The target here is the Activator of Hsp90 ATPase homologue 1/2-like C-terminal domain-containing protein from Amycolatopsis taiwanensis, and the binder is a nanobody. The structures and the effects on binding described below were all computed; nothing was measured at the bench. Residue numbers simply count along each chain, so they won't match the usual antibody numbering schemes.

Target sequence: MSEDLTVIHIDQFYAHRPATVWRALTEPELISRWLMPVENFRLEVGHKYTMRGTPMPAAEFSGTVAAEILAIDPERLLRISWQDAAHQAPGRFTITWRLEPEGTGTRMFLEHEGFDPDLPQHLRSREIMSDGWQRIQRQLGEALATI

Starting nanobody: QVQLVESGGGLVQAGGSLRLSCAVSGRTSRILVMGWFRQAPGKEREFVAGILVSVGDTYVADSAKGRFTISRDNAKNSVYLQMDSLKPEDTALYYCAATEGNPFRWLGDAERYTYWGQGTQVTVSS

Co-folded model of the target and the binder:
């Protein structure tokens, strides 16, 4: 069986209701605790905003993300576009968080789509980002404990 | 538990060089970032350099850019700070620090680091 190298899929259970997890995904002060500080965020389809993180030259990441909200289904789905603000090349990424109730908690599914396996830089960045998302999911759990 | 032990500090004349080492022990497999901070008497602790250990990306504070280099030796489980062209204003207690945190967050934020060494003194005479 071959792995789909165009996408990252991961999931994580959180012992928190979908409404609580949704707040962490959509409130700028909470987003900054587990993902990245955000600028000019509004929860509205078509709204463009910025996230500021740490440059990662090996992953060809400038440290700044240009994002746009693509889809909202309250307490169920948030989808955004994700593009390195300094990198104007073709190829935009899509990040989708989907929430499903599980017992009294929530299972969150993350999809990061848009990798081109014919580009060596995308293969490398996919590996780096996959590890990164696993760490970020742990930080989301820590942030949820503070709500 | 992670333990960090710095060594290699000392007295050096301006223009000289020193190499600091940070030996890392304990449960190190989850460490994401290691960094060097410094604190001069009467001043706040400041970021000097950092490294994303899984991929080797480095960042050096503007005050040390071009003079200091951070590196890691995976076989020895150690992180190094090579300090060249030292100036009297580089005099400080230098700390090694580590965190298991989020790779997208700014490396220079001391509040993000969970583990700290006891520090090694660097004194640069004029």
């Amino acid at each position: 069986m071959s792995e789909d190298l165009t996408v990252i899929h991961i999931d994580q259970f959180y012992a928190h209701r979908p409404a609580t997890v949704w707040r962490a995904l959509t409130e700028p002060e909470l987003i900054s605790r587990w993902l990245m500080p955000v600028e000019n965020f509004r929860l509205e389809v078509g709204h463009k905003y910025t996230m500021r993180g740490t440059p990662m030259p090996a992953a060809e990441f400038s440290g700044t993300v240009a994002a746009e909200i693509l889809a909202i289904d309250p307490e169920r789905l948030l989808r955004i576009s994700w593009q390195d603000a300094a990198h104007q090349a073709p190829g935009r990424f899509t990040i989708t968080w989907r929430l499903e109730p599980e017992g009294t908690g929530t299972r969150m599914f993350l999809e990061h789509e848009g990798f081109d396996p014919d580009l060596p830089q995308h293969l490398r960045s996919r590996e780096i980002m996959s590890d990164g998302w696993q760490r970020i999911q742990r930080q989301l759990g820590e942030a949820l404990a503070t709500i | 538990q992670v333990q960090l032990v710095e060594s290699g500090g000392g007295l050096v004349q301006a223009g000289g060089s020193l190499r600091l080492s940070c030996a890392v022990s304990g449960r190190t497999s989850r460490i994401l970032v290691m960094g060097w901070f410094r604190q001069a008497p009467g001043k706040e602790r400041e970021f000097v350099a950092g490294i994303l250990v899984s991929v080797g990306d480095t960042y050096v504070a503007d005050s040390a850019k071009g003079r200091f280099t951070i590196s890691r030796d995976n076989a020895k489980n150690s992180v190094y700070l090579q300090m060249d062209s030292l100036k009297p204003e580089d005099t400080a207690l230098y700390y090694c620090a580590a965190t298991e945190g989020n790779p997208f967050r700014w490396l220079g934020d001391a509040e993000r680091y969970t583990y700290w060494g006891q520090g090694t003194q660097v004194t640069v005479s004029s």

In the starting model, the nanobody's third loop (CDR3) made most of the contact. Its Phe104 sat among the target's Met36, Met56, Phe61, Trp82, Met129 and Ile136, while Asn102 hydrogen-bonded to the backbone of the target's Trp34 and Leu35. In the second loop (CDR2), Val55 and Asp57 lay against the target loop around Ala58. The first loop (CDR1) sat by a helix carrying two positive residues, Arg135 and Arg138. Each variant below was built on the running best at that point.

Variant 1: Arg30 to Lys, Val55 to Leu, Glu100 to Asp

Binder Arg30 (CDR1) made a backbone hydrogen bond to target Arg135 and lay against Arg138, a like charge. Val55 (CDR2) touched Ala58 and Ile128, and Glu100 (CDR3) only grazed Arg135. Together, these substitutions within the binding region were predicted to favor binding to the target, and the variant became the running best. Lys30 kept its backbone bond but left Arg138. Leu55 reached Met56, Ala58 and Ala59, and Asp100 gained a salt bridge with Arg138 plus backbone bonds to both arginines. Better charge pairing is a likely contributor, though the three effects can't be separated.

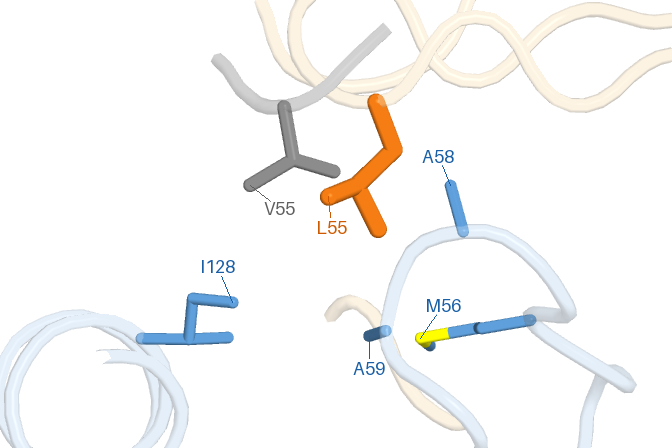
Val55 to Leu, with the old side chain in gray, the new one in orange, and target residues Met56, Ala58, Ala59 and Ile128 in blue. In every panel, a dashed line is a polar contact in that particular model; only those that persist from model to model count as bonds in the text.

Variant 2: Arg112 to Lys

Arg112, near the end of CDR3, hydrogen-bonded to target Gln139. The entry for this substitution lists its predicted effect on binding as null, so the running best stayed put. Lys112 had only slight contact with Gln139. Since both side chains are long and positive, the swap changes little chemically, and the lost bond apparently counted for little.

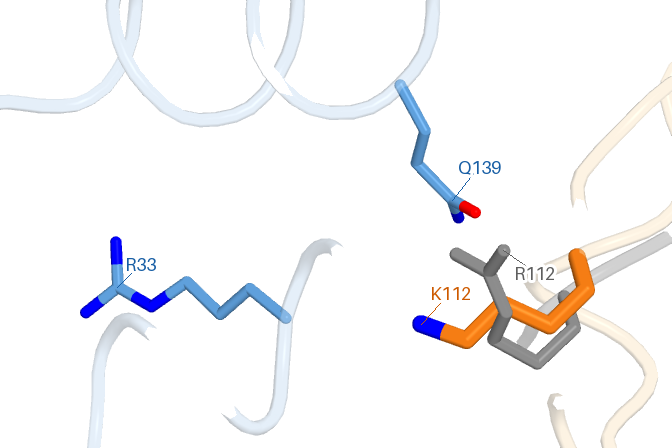
Arg112 to Lys, with target residues Arg33 and Gln139.

Variant 3: Asp100 to Thr

Asp100 held the salt bridge with target Arg138, along with backbone hydrogen bonds to Arg135 and Arg138. Replacing it with Thr appeared to impair predicted binding to the target, and the substitution was dropped. Thr100 kept both backbone bonds but lost the salt bridge. The likely reason is that a neutral side chain can't offset the positive charge there.

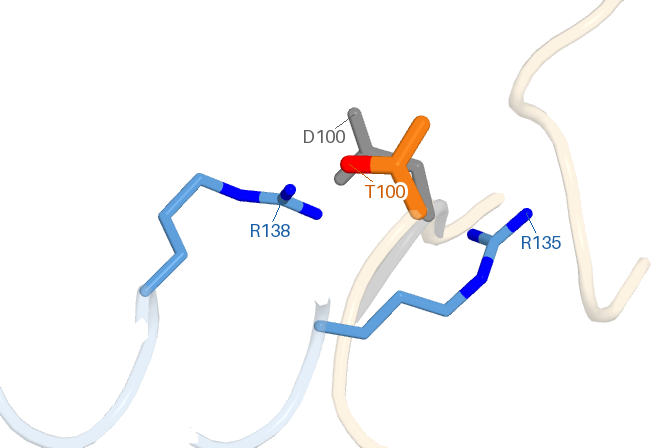
Asp100 to Thr, with target residues Arg135 and Arg138.

Variant 4: Phe104 to Ile

Phe104 (CDR3) lay against Met36, Met56, Phe61, Met129 and Ile136 of the target, with backbone hydrogen bonding to Thr54. Here is the call for Phe104 to Ile: predicted binding was down, and by a wide margin. The running best was unchanged. The model couldn't place Ile104 with confidence, so its contacts can't be read. Ile is greasy too, but smaller and not aromatic, so it probably fills this pocket poorly.

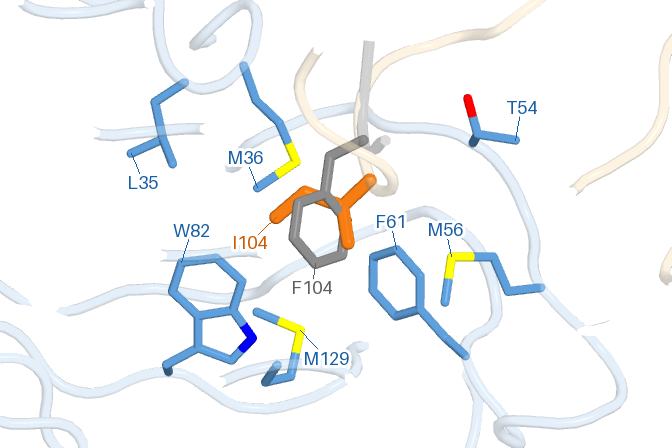
Phe104 to Ile, with target residues Leu35, Met36, Thr54, Met56, Phe61, Trp82 and Met129.

Variant 5: Leu32 to Asn

Leu32 (CDR1) rested against target Arg135. The substitution, within the binding region of the nanobody, was predicted to favor binding to the target, and Asn32 was carried forward. It still rested against Arg135, so the contact list itself barely moved. A polar side chain is probably better company for a charged arginine than a greasy one.

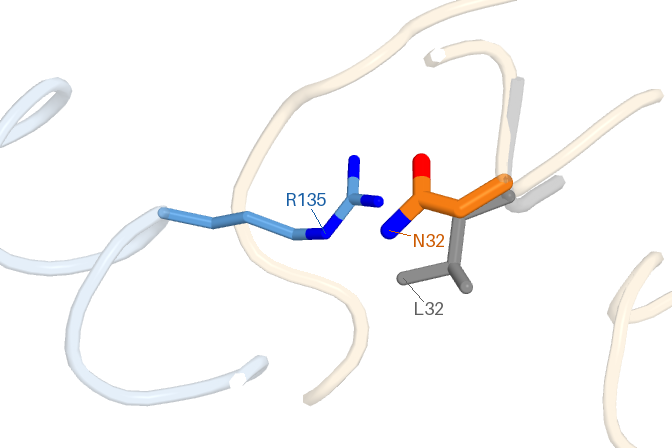
Leu32 to Asn, with target residue Arg135.

Variant 6: Lys30 to Arg, Leu55 to Ile, Asp100 to Asn

Lys30 offered its backbone bond to Arg135, Leu55 covered Met56, Ala58 and Ala59, and Asp100 held its salt bridge with Arg138. The entry for this trio lists its predicted effect on binding as unfavorable, and the running best stood. Arg30 kept the backbone bond. Ile55 touched Met56 and Ile128 but neither alanine. Asn100 bonded to Arg135 and Arg138 without a salt bridge. Losing the negative charge at 100 fits the Thr100 result, but the blame can't be divided among the three.

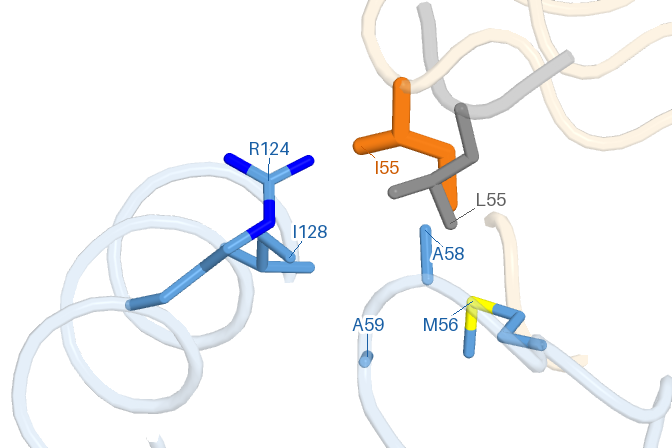
Leu55 to Ile, with target residues Met56, Ala58, Ala59, Arg124 and Ile128.

Variant 7: Phe104 to Trp, Arg105 to Val, Trp106 to Ile

Phe104 filled its pocket, Arg105 hydrogen-bonded to the backbone of target Arg33 and, through its own backbone, to Thr54, and Trp106 had little contact with Thr54. Together, these substitutions appeared to impair predicted binding severely, and none was kept. On paper the contacts looked rich: Trp104 touched Leu35, Met36, Met56, Trp82, Met129, Trp133 and Ile136, while Val105 and Ile106 both made backbone bonds to Thr54. The contacts don't explain the drop. Trp's extra bulk may strain the pocket, but that is a guess.

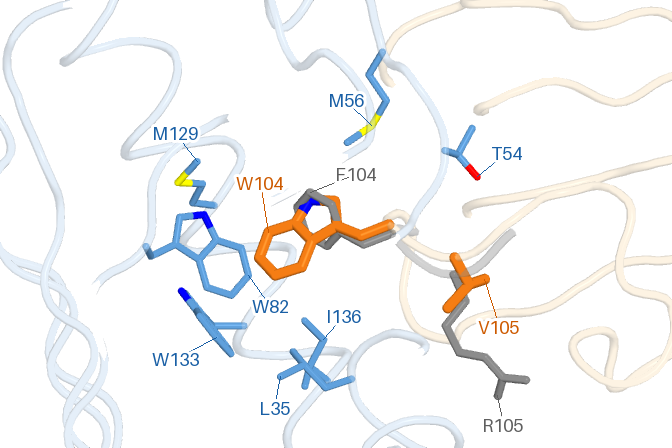
Phe104 to Trp and Arg105 to Val, with target residues Leu35, Thr54, Met56, Trp82, Met129, Trp133 and Ile136.

Variant 8: Tyr59 to Arg

Tyr59 (CDR2) lay on target Thr54 and Pro55 and hydrogen-bonded to the backbone of Pro55. Here is the call for Tyr59 to Arg: predicted binding was sharply down, and Tyr59 stayed. Arg59 kept only a light touch on Pro55, and nearby Leu55 let go of Ala58 and Ala59. The likely cost is the aromatic ring, which suits a proline surface better than a charged chain does.

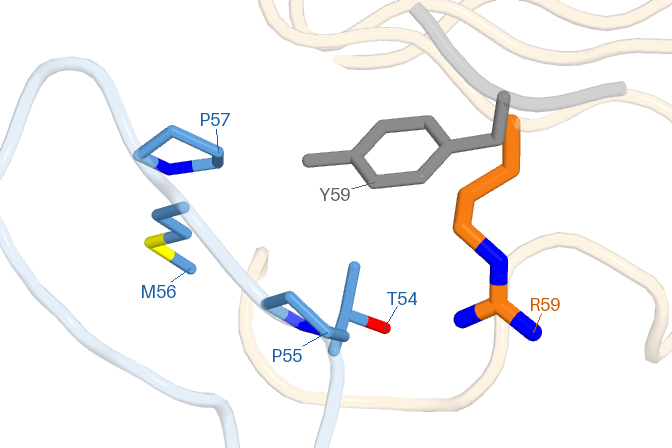
Tyr59 to Arg, with target residues Thr54, Pro55, Met56 and Pro57.

Variant 9: Asp100 to Val

Asp100 still had its salt bridge with Arg138 and its backbone bonds to Arg135 and Arg138. This substitution within the binding region was predicted to disfavor binding to the target, and it wasn't adopted. Val100 retained only the backbone bond to Arg135. As with Thr100, the missing negative charge is the probable cause.

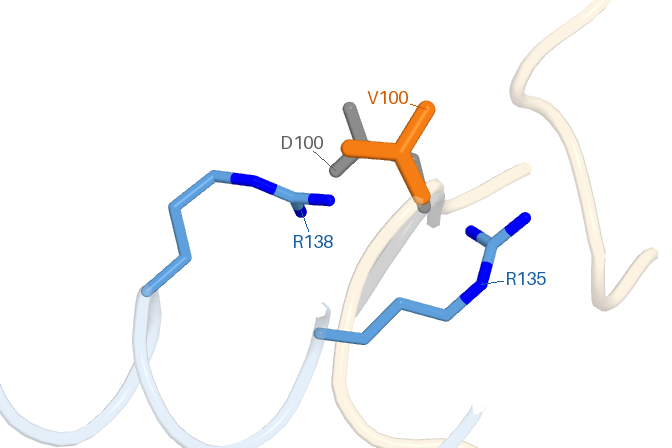
Asp100 to Val, with target residues Arg135 and Arg138.

Variant 10: Asp57 to Asn

Asp57 (CDR2) sat against Met56, Pro57 and Ala58 of the target, its side chain hydrogen-bonded to the backbone of Ala58. The entry for Asp57 to Asn lists its predicted effect on binding as strongly unfavorable, so Asp57 remained. Asn57 merely skimmed the same three residues, and the hydrogen bond was gone. The two side chains are nearly the same size, so the lost charge probably matters.

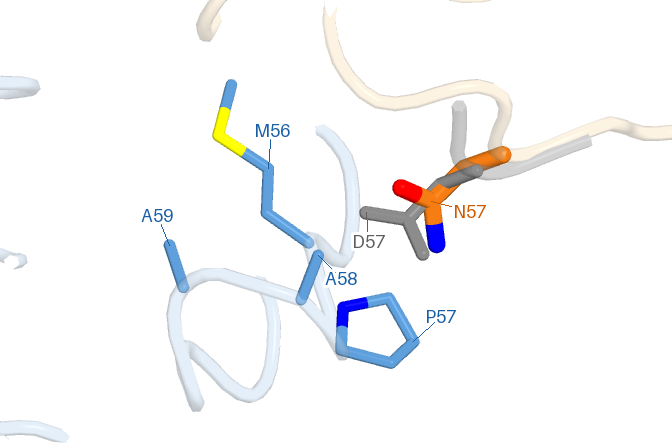
Asp57 to Asn, with target residues Met56, Pro57, Ala58 and Ala59.

Variant 11: Asn32 to Gln

Asn32 rested against target Arg135. Lengthening it to Gln appeared to impair predicted binding to the target, and Asn32 was retained. Gln32 rested against the same arginine, so the contacts don't show why. Both are polar amides, which leaves Gln's longer, floppier chain as the likeliest difference.

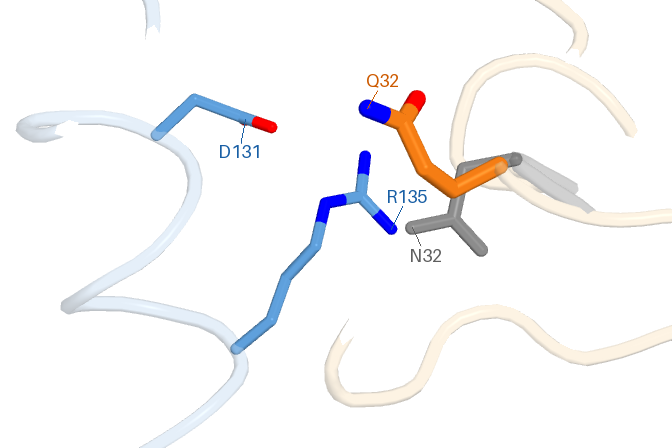
Asn32 to Gln, with target residues Asp131 and Arg135.

Variant 12: Arg105 to Leu

Arg105 (CDR3) hydrogen-bonded to the backbone of target Arg33, and its own backbone bonded to Thr54. Here is the call for Arg105 to Leu: predicted binding was up, and Leu105 joined the running best. It kept the backbone bond to Thr54 and settled against Gln139, while Asn32 gained a hydrogen bond to Arg135. Removing a positive charge from beside Arg33 may have outweighed the lost side-chain bond.

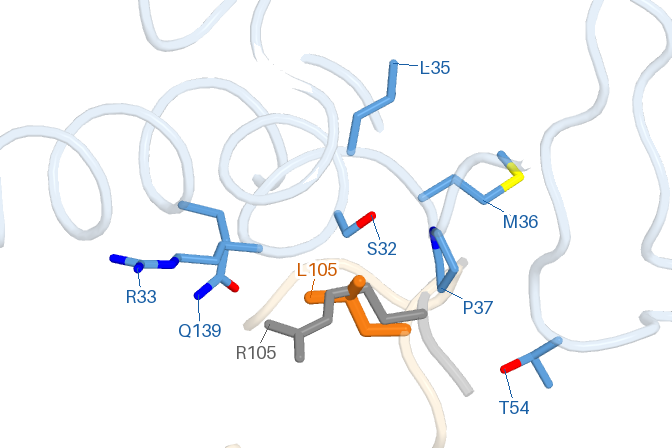
Arg105 to Leu, with target residues Ser32, Arg33, Leu35, Met36, Pro37, Thr54 and Gln139.

Variant 13: Tyr59 to Ser, Gly101 to Asn, Leu107 to Phe

Tyr59 touched Thr54 and bonded to the backbone of Pro55, Gly101 brushed Arg135 and Gln139, and Leu107 lay against Thr54. These substitutions within the binding region were predicted to disfavor binding strongly, and the running best held. Ser59 had no lasting contact with the target, Asn101 gained a hydrogen bond to Gln139, and Phe107 stayed on Thr54. Losing the tyrosine ring is a plausible cause, in line with Arg59, but the trio doesn't isolate it.

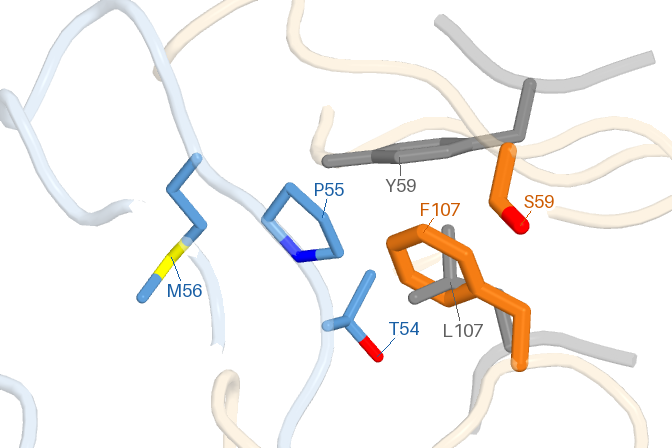
Tyr59 to Ser and Leu107 to Phe, with target residues Thr54, Pro55 and Met56.

Variant 14: Asp57 to His, Phe104 to Lys, Leu105 to Glu

Asp57 bonded to the backbone of Ala58, Phe104 filled the pocket around Met36 and Trp82, and Leu105 sat against Gln139. The entry for this trio lists its predicted effect on binding as heavily unfavorable, and it went no further. None of the three new side chains could be placed reliably, so there are no contacts to interpret. A charged lysine is a poor match for a greasy pocket, though the trio can't show how much that mattered.

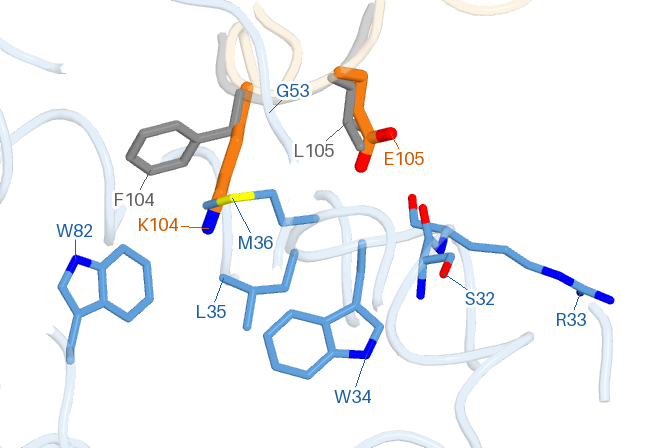
Phe104 to Lys and Leu105 to Glu, laid onto the earlier design's pose, with target residues Ser32, Arg33, Trp34, Leu35, Met36, Gly53 and Trp82.

Variant 15: Thr99 to Ser

Thr99, at the start of CDR3, had no steady contact with the target. Swapping it for Ser appeared to have no effect on predicted binding, so Thr99 stayed. Ser99 made no steady contact either, which fits a small change between similar side chains away from the interface.

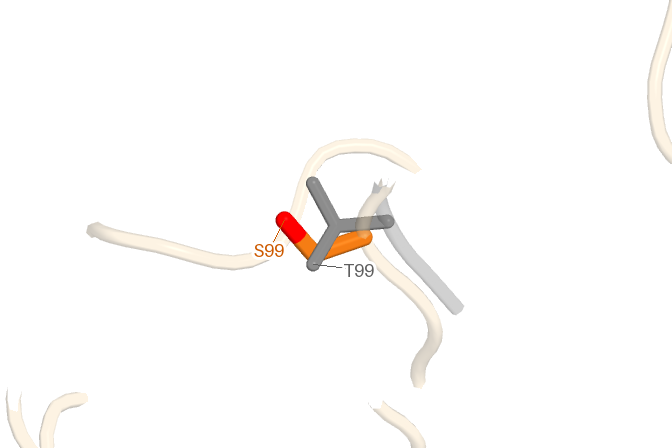
Thr99 to Ser, with no target residue close enough to be drawn.

The overall best was therefore the variant 12 design, carrying Lys30, Asn32, Leu55, Asp100 and Leu105. It was predicted to bind far better than the start, with moderate confidence in the modelled interface.

Final nanobody: QVQLVESGGGLVQAGGSLRLSCAVSGRTSKINVMGWFRQAPGKEREFVAGILVSLGDTYVADSAKGRFTISRDNAKNSVYLQMDSLKPEDTALYYCAATDGNPFLWLGDAERYTYWGQGTQVTVSS

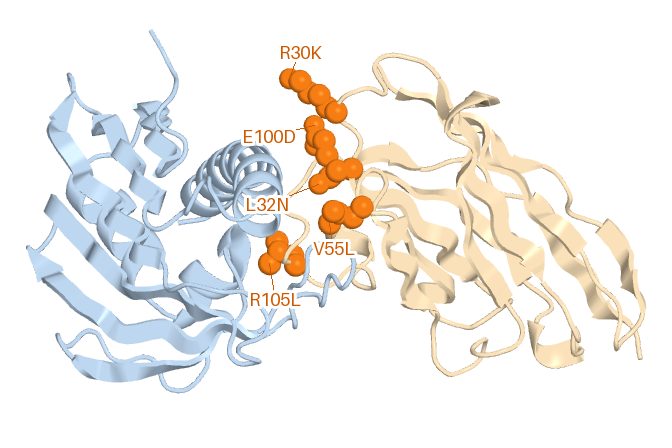
The whole final complex, target in pale blue and nanobody in pale orange, with side chains that differ from the start as orange spheres.

What this target wants from a binder

The predictions favor an aromatic anchor in the greasy pocket, and Phe104 is the one to keep: Ile was far worse alone, and Trp and Lys failed in combinations. Around the target's 54 to 58 loop, they favor Asp57, whose charge even Asn couldn't replace, and Tyr59, since Arg did badly alone and Ser did badly in company. Leu55 looks suitable, but it was only ever changed alongside other residues.

Beside Arg135 and Arg138, the predictions favor a negative Asp100 over neutral Thr or Val, even though the final model shows only its backbone bonds, not the salt bridge. They also favor a short polar Asn32 over Leu or Gln. At 105, Leu beat Arg, while Val and Glu appeared only in failed combinations. Asn102 holds the backbone of Trp34 and Leu35 but was never varied, so its importance is an assumption. Avoid shrinking or charging the pocket anchor, and avoid neutralizing Asp57 or Asp100. Positions 99 and 112 tolerated the one conservative swap tried at each.